Biochemist: The binder covers a patch of short strands and adjoining loops on bacterial uL24, a protein of the large ribosomal subunit.

The target sequence is: MKIQKNDQIMVLAGKDKGKTGKVTAVYPAKDSVLVEGINVVKRHTKPSSKNPQGGILEIAKPIAASKVMVIDPTSGIPSRVSYTKTKDGKKERAFKPSRYAKVKKA

The starting minibinder, 94 residues long, is: SSELARKLDVRNENMKELGEGNPNYIKAILPIMKDKAEMIVRLPDKEDKREALEAFERSVRIVEGFIEEFKREGIDVRELERLLEEARRKIEQQ

Structure prediction before any mutation:
Amino acid sequence: MKIQKNDQIMVLAGKDKGKTGKVTAVYPAKDSVLVEGINVVKRHTKPSSKNPQGGILEIAKPIAASKVMVIDPTSGIPSRVSYTKTKDGKKERAFKPSRYAKVKKA
Amino acid sequence: SSELARKLDVRNENMKELGEGNPNYIKAILPIMKDKAEMIVRLPDKEDKREALEAFERSVRIVEGFIEEFKREGIDVRELERLLEEARRKIEQQ
């Protein structure tokens, strides 16, 4: 997965389109990420021994990685991410500016 | 001279374009600015550090300009102001 924990991302589609947030978890097997303040749902919880209060809980659900772009920390442009190999054989992320950033209206 | 300062100024130019009318973009860029501020204060070369600090201050002025614009448009900017202050404090702690 090309998206990493602590990346700043922008949502490209859905009810949260245009919103941004920090990646708090990545789920490579499902190609999805958890983002602060994104895809939040309300769930009524019943009082229980573990949560005697009960109440309304806001739960962030993972969003598909295909629905977000990483904001390149160097350029500040929402970008597609790929990997390149360094001379050391380690992977380094490469950022390619997205068409979304180039077509933004002034 | 400082490659970091040049990269920050490239981002500064992009922020001018992408930040207009877009408080969500500014909200996302501010944690990135904070992370860069932490890098700047740790630069070993004093000239590179000074040049990067100047570029960072240009970033701050750009964000302040957008925050003022958003205020005039009736947008609640309190979170943006708090995030900007957090980023600035990383520089001011030296």

How do they meet?

Structural biologist: The binder's first two helices lie across the target's I71 to P78 stretch, with helix 2 also reaching Q8, M10, G18 and T20. Every structure and binding change here is computed from modelled interfaces, not measured. We compare each variant with the baseline, the best design so far.

Biochemist: Binder N14 hydrogen-bonds to the backbone of target S75 and touches I77. Y25 rests against M10 and G76, bonding to the G76 backbone, and I32 meets Q8, I71 and P73. If we make N14D, Y25K and I32E, do we lose affinity?

Structural biologist: Yes, predicted affinity falls steeply, and no reliable binding arrangement emerges. Putting charges against partly nonpolar surface is probably costly, but we can't apportion the blame.

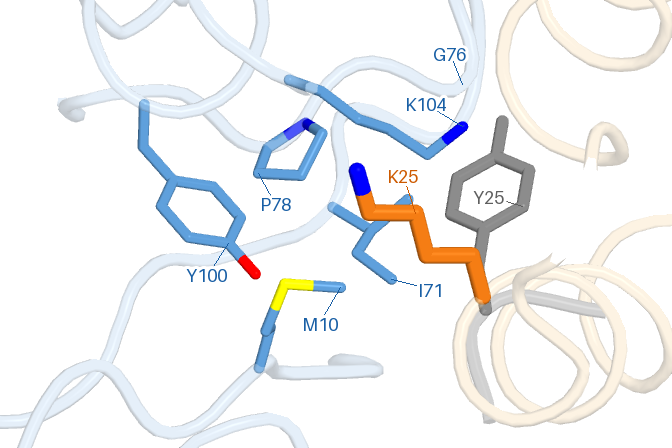
Y25K overlaid on the baseline pose near target M10, G76 and P78, with the old side chain gray, the new one orange and target residues blue. The close-ups each come from a single predicted structure, whose polar contacts are dashed; the text goes by what most predictions agree on, which may be fewer bonds.

Biochemist: Binder D45 sits in a loop, without consistent target contact. Does the D45S variant show enhanced affinity over the baseline?

Structural biologist: No, it is greatly diminished in the prediction, and the binder's placement becomes uncertain. Contacts don't explain this; perhaps the aspartate supports the binder's own fold.

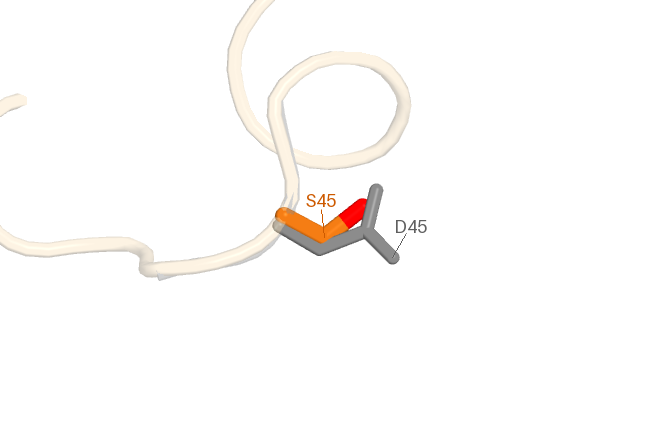
D45S overlaid on the baseline pose, with no target residue close enough to draw.

Biochemist: Binder E20, also in a loop, just grazes target K104. In what direction, if any, would E20K move binding?

Structural biologist: Sharply upward, by prediction, so this becomes the baseline. K20 itself makes no lasting contact. However, binder V10 now meets target K104 and A106, and N14 reaches V103, while I29 leaves G76. The effect looks indirect, perhaps letting the target's tail settle along helix 1.

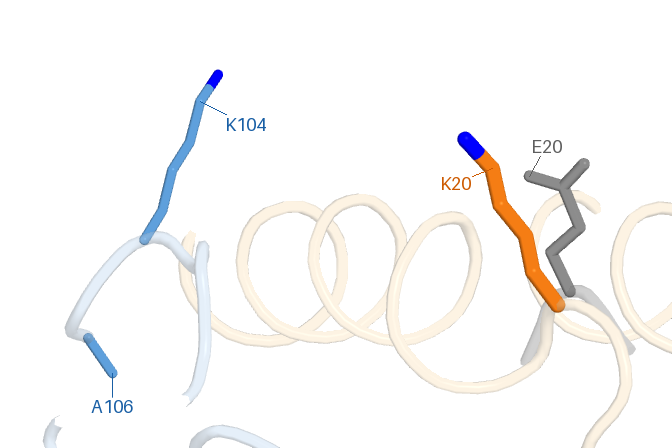
E20K with target K104 and A106.

Biochemist: Binder V10 now touches that tail, R11 bonds to the target's P73 backbone and lies along T74 to G76, and Y25 covers M10 and G76. Do V10A, R11M and Y25R together cost affinity?

Structural biologist: Yes, the predicted loss is large, with no dependable pose. Arginine may be a poor substitute for an aromatic ring against methionine, though the other edits could contribute.

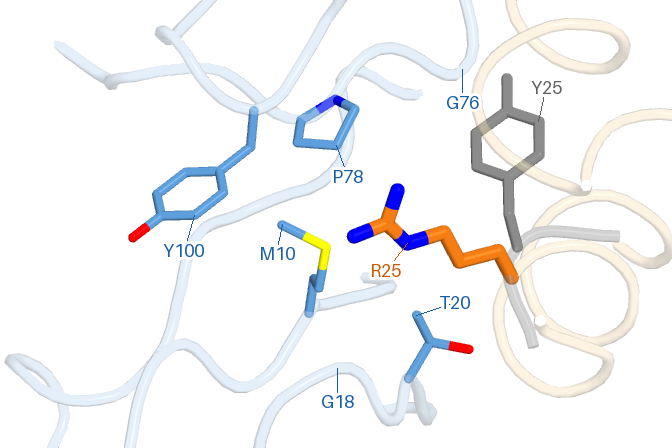
Y25R among target M10, G76 and P78.

Biochemist: Take V10A alone, trimming the valine beside target K104 and A106. Is affinity enhanced?

Structural biologist: No, computed affinity is comparable, and we keep valine. Alanine has no persistent contact, and binder N14 and L18 both lose target V103. Those contacts seem dispensable, so they probably don't explain the E20K gain by themselves.

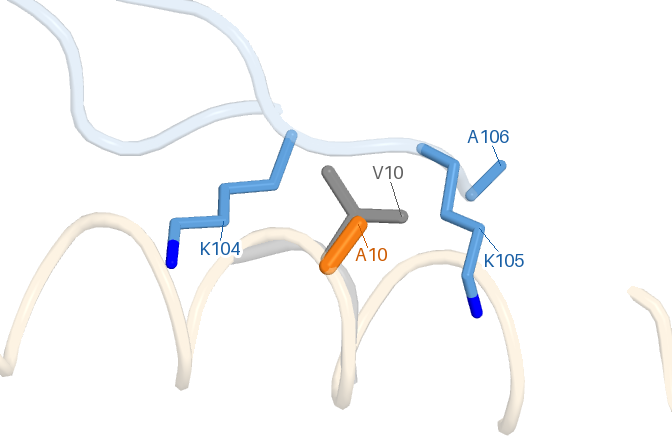
V10A beside target K104, K105 and A106.

Biochemist: In the baseline, N14 bonds to the target backbone at S75 and K104, L18 leans against I77 and V103, and Y25 sits over M10 and G76. Which way would N14D, L18I and Y25L move binding?

Structural biologist: Far downward in the model, which cannot place the binder with confidence. Aspartate lacks asparagine's side-chain hydrogen-bond donor, isoleucine branches closer to the helix, and leucine has neither ring nor hydroxyl. Any of these could matter.

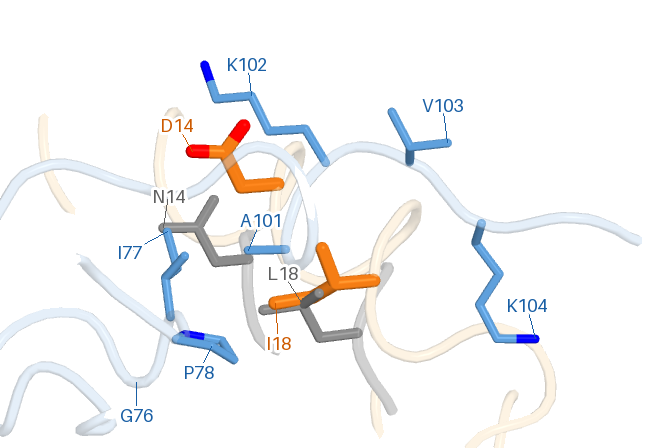
L18I and N14D near target I77, V103 and K104.

Biochemist: Binder E17 brushes target K102, N24 hydrogen-bonds with G18 and T20, and A28 sits against T20. If we make E17D, N24Q and A28N, do we lose affinity?

Structural biologist: Yes, a large drop is predicted, and the pose is unresolved. Longer side chains at 24 and 28 might crowd helix 2 against the target strand, but no edit is isolated here.

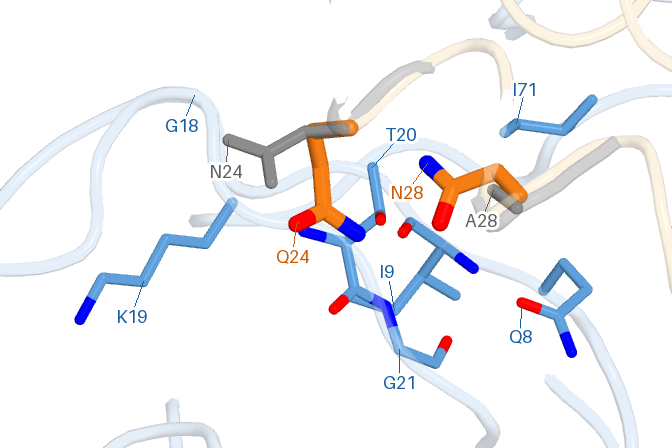
N24Q and A28N overlaid on the baseline pose near target Q8, G18 and T20.

Biochemist: Binder R11 bonds to the backbone of target P73 and runs along T74, S75 and G76. Does R11L enhance affinity?

Structural biologist: No, the prediction is about level, so the baseline stands. Leucine touches only S75, while binder K36 picks up a hydrogen bond to the P73 backbone. That may compensate for the missing arginine.

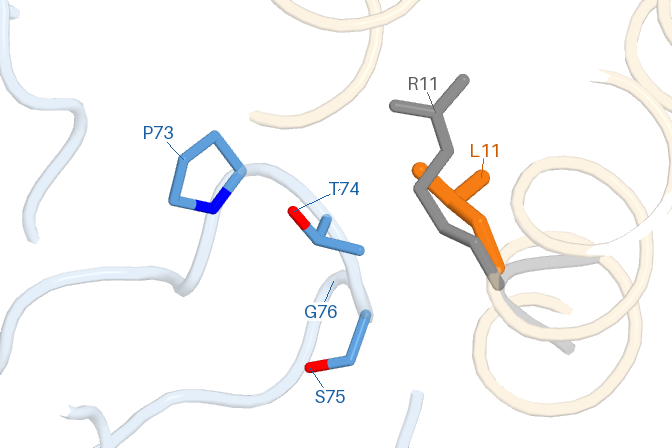
R11L beside target P73, T74, S75 and G76.

Biochemist: Binder N14 links target S75 and K104, P31 touches Q8, and I32 contacts Q8, I71 and P73. Where would N14D, P31G and I32V take binding?

Structural biologist: Steeply downward, the model says, with no trustworthy complex. Glycine and valine both remove nonpolar bulk, and aspartate may sit poorly near backbone carbonyls. N14D keeps appearing in weak variants, but always with other edits.

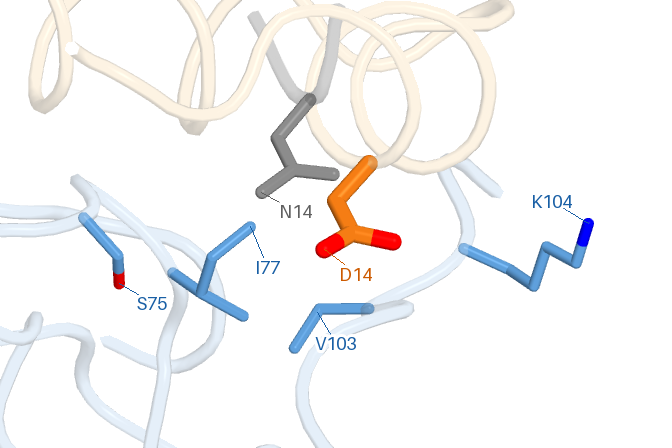
N14D with target S75, I77, V103 and K104.

Biochemist: Next come V10I, at the valine touching target K104 and A106, E17D, at the glutamate skimming K102, and Y25R, at the tyrosine over M10 and G76. Do we lose affinity?

Structural biologist: Yes, computed affinity falls a long way, and the docking is uncertain. The other edits are conservative, so I suspect Y25R, though this variant cannot establish that.

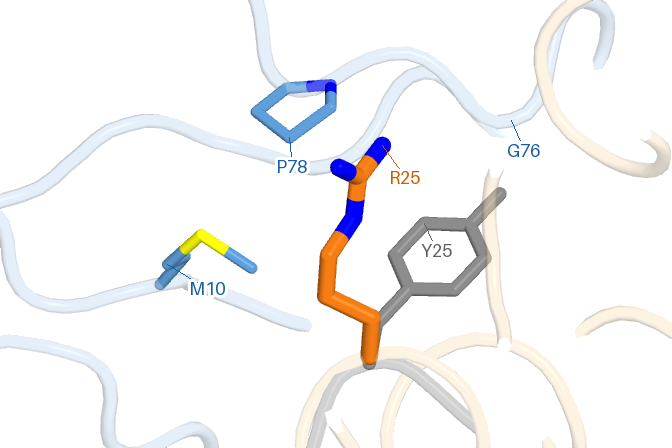
Y25R overlaid on the baseline pose near target M10, G76 and P78.

Biochemist: Binder A28 rests against target T20. Does the A28V variant show enhanced affinity?

Structural biologist: No, predicted affinity is diminished. Valine meets Q8 instead, and the binder shifts. L18 gains target M10 and P78, and N22 bonds to the G18 backbone, but K7 loses T74 and V10 loses K104 and A106. A branched side chain seems too bulky for this close approach.

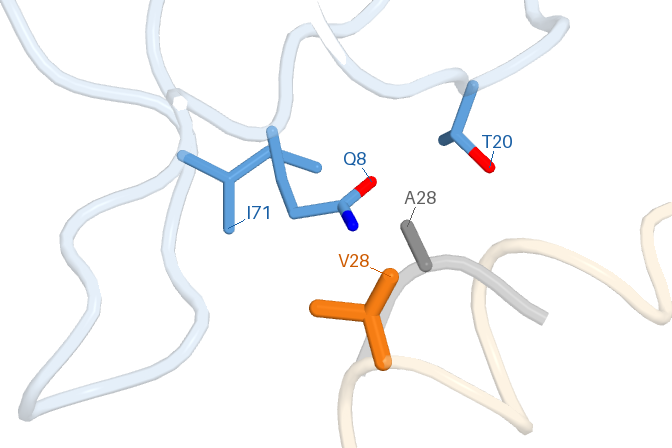
A28V among target Q8, T20 and I71.

Biochemist: Binder Y25 lies against target M10 and G76 and bonds to the G76 backbone. In what direction would Y25N alone move binding?

Structural biologist: Strongly downward in the prediction, leaving no credible pose. This time the position is isolated. Tyrosine probably matters because it combines a broad ring with a far-reaching hydroxyl, a pairing that asparagine, leucine, lysine and arginine all lack.

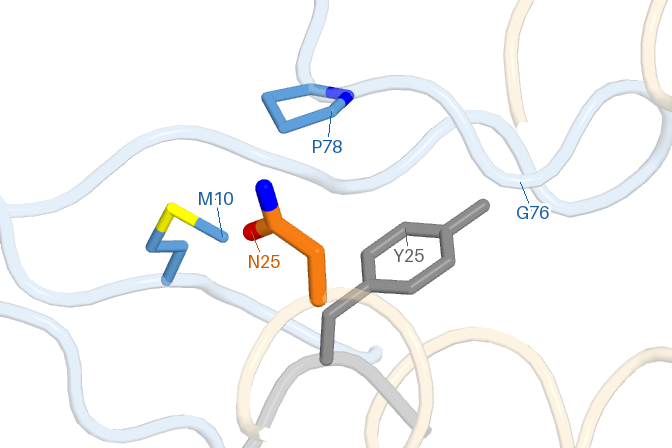
Y25N overlaid on the baseline pose near target M10, G76 and P78.

Biochemist: Binder R11 lines target P73 to G76, E13 has no regular partner, and A28 touches T20. If we make R11K, E13D and A28G, do we lose affinity?

Structural biologist: No, we gain it in the prediction, and all three edits join the baseline. K11 lies against S75 and G76, D13 forms a salt bridge with target K104, and G28 makes a backbone hydrogen bond to T20. Binder I29 regains G76 and K36 bonds to the P73 backbone, while N24 loses its bond to G18. The charge pair and a closer helix 2 are plausible reasons, but no single edit can take credit.

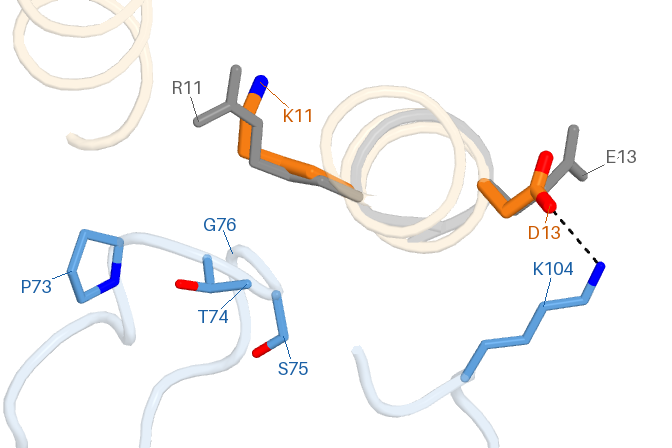
R11K and E13D with target P73 to G76 and K104.

Biochemist: Binder R6, in helix 1, has no sustained target contact. Does R6K enhance affinity over this baseline?

Structural biologist: No, modelled affinity is diminished. Lysine finds no stable partner either and keeps the same charge, so the contacts leave this unexplained.

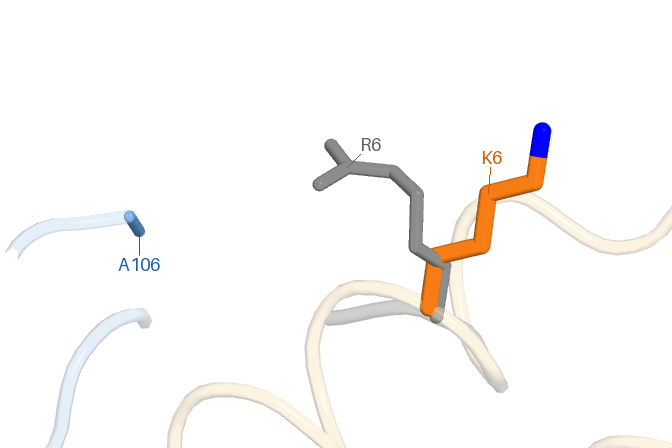
R6K near target A106.

Biochemist: Binder K11 touches target S75 and G76. In what direction, if any, would K11L move binding?

Structural biologist: It is expected to stay roughly put, and we retain lysine. Leucine touches the same residues. As with R11L, this suggests the position needs no positive charge.

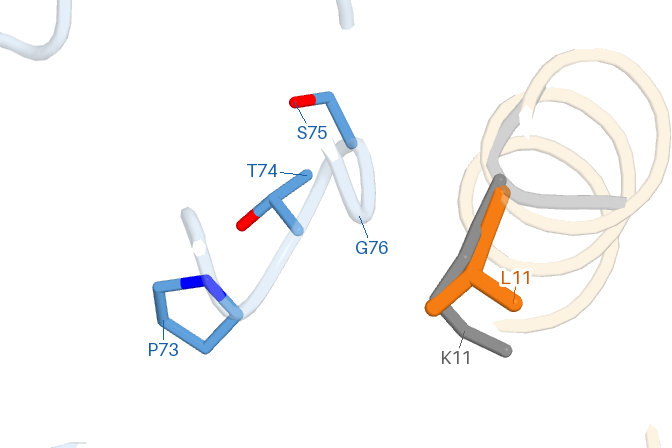
K11L beside target P73, T74, S75 and G76.

Biochemist: Binder K36, in helix 2, hydrogen-bonds to the backbone of target P73. If we make K36R, do we lose affinity?

Structural biologist: Yes, predicted affinity drops sharply, and the model settles on no convincing arrangement. The charge is unchanged, so arginine's broader, longer end may fit poorly where lysine's compact amine reaches the backbone.

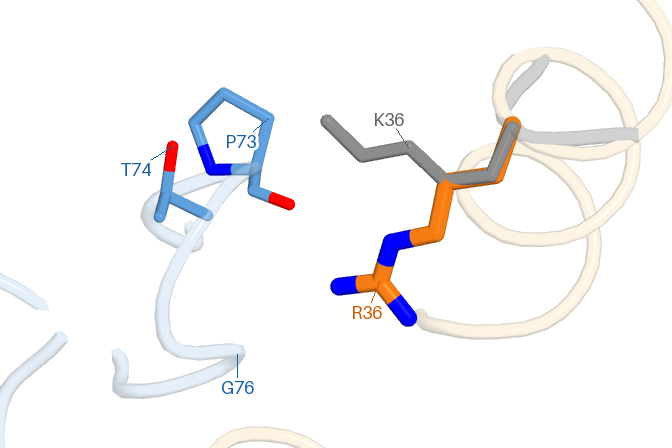
K36R overlaid on the baseline pose near target P73, T74 and G76.

Biochemist: Which design comes out best overall?

Structural biologist: The one carrying E20K, R11K, E13D and A28G. It is predicted to bind far better than the start, with a confidently modelled interface.

Its sequence is: SSELARKLDVKNDNMKELGKGNPNYIKGILPIMKDKAEMIVRLPDKEDKREALEAFERSVRIVEGFIEEFKREGIDVRELERLLEEARRKIEQQ

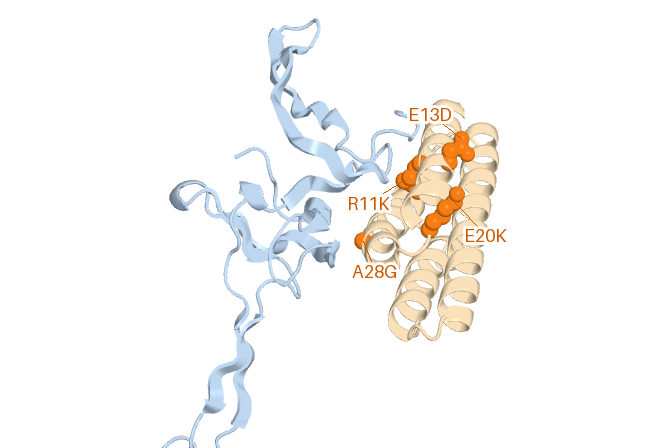
The whole final complex, with the target pale blue, the binder pale orange and side chains that differ from the start as orange spheres.

Biochemist: So what does this target want from a binder?

Structural biologist: The predictions favor a close-fitting helix 2, with tyrosine at binder position 25 over target M10 and G76, a very small residue at 28 against T20, and lysine at 36 reaching the P73 backbone. Along helix 1, the best design has N14 bonding to the target backbone, L18 against I77 and V103, and D13 paired with K104. It also keeps N24 by T20, P31 by Q8 and a nonpolar I32 against I71 and P73. All six of these were changed only in combinations, so their individual worth is less certain.

Position 10 tolerates alanine, and position 11 tolerates leucine. Away from direct contact, the predictions prefer lysine to glutamate at 20, and favor keeping R6 and D45. They argue against replacing Y25, adding bulk at 28, or assuming that a swap between lysine and arginine is harmless.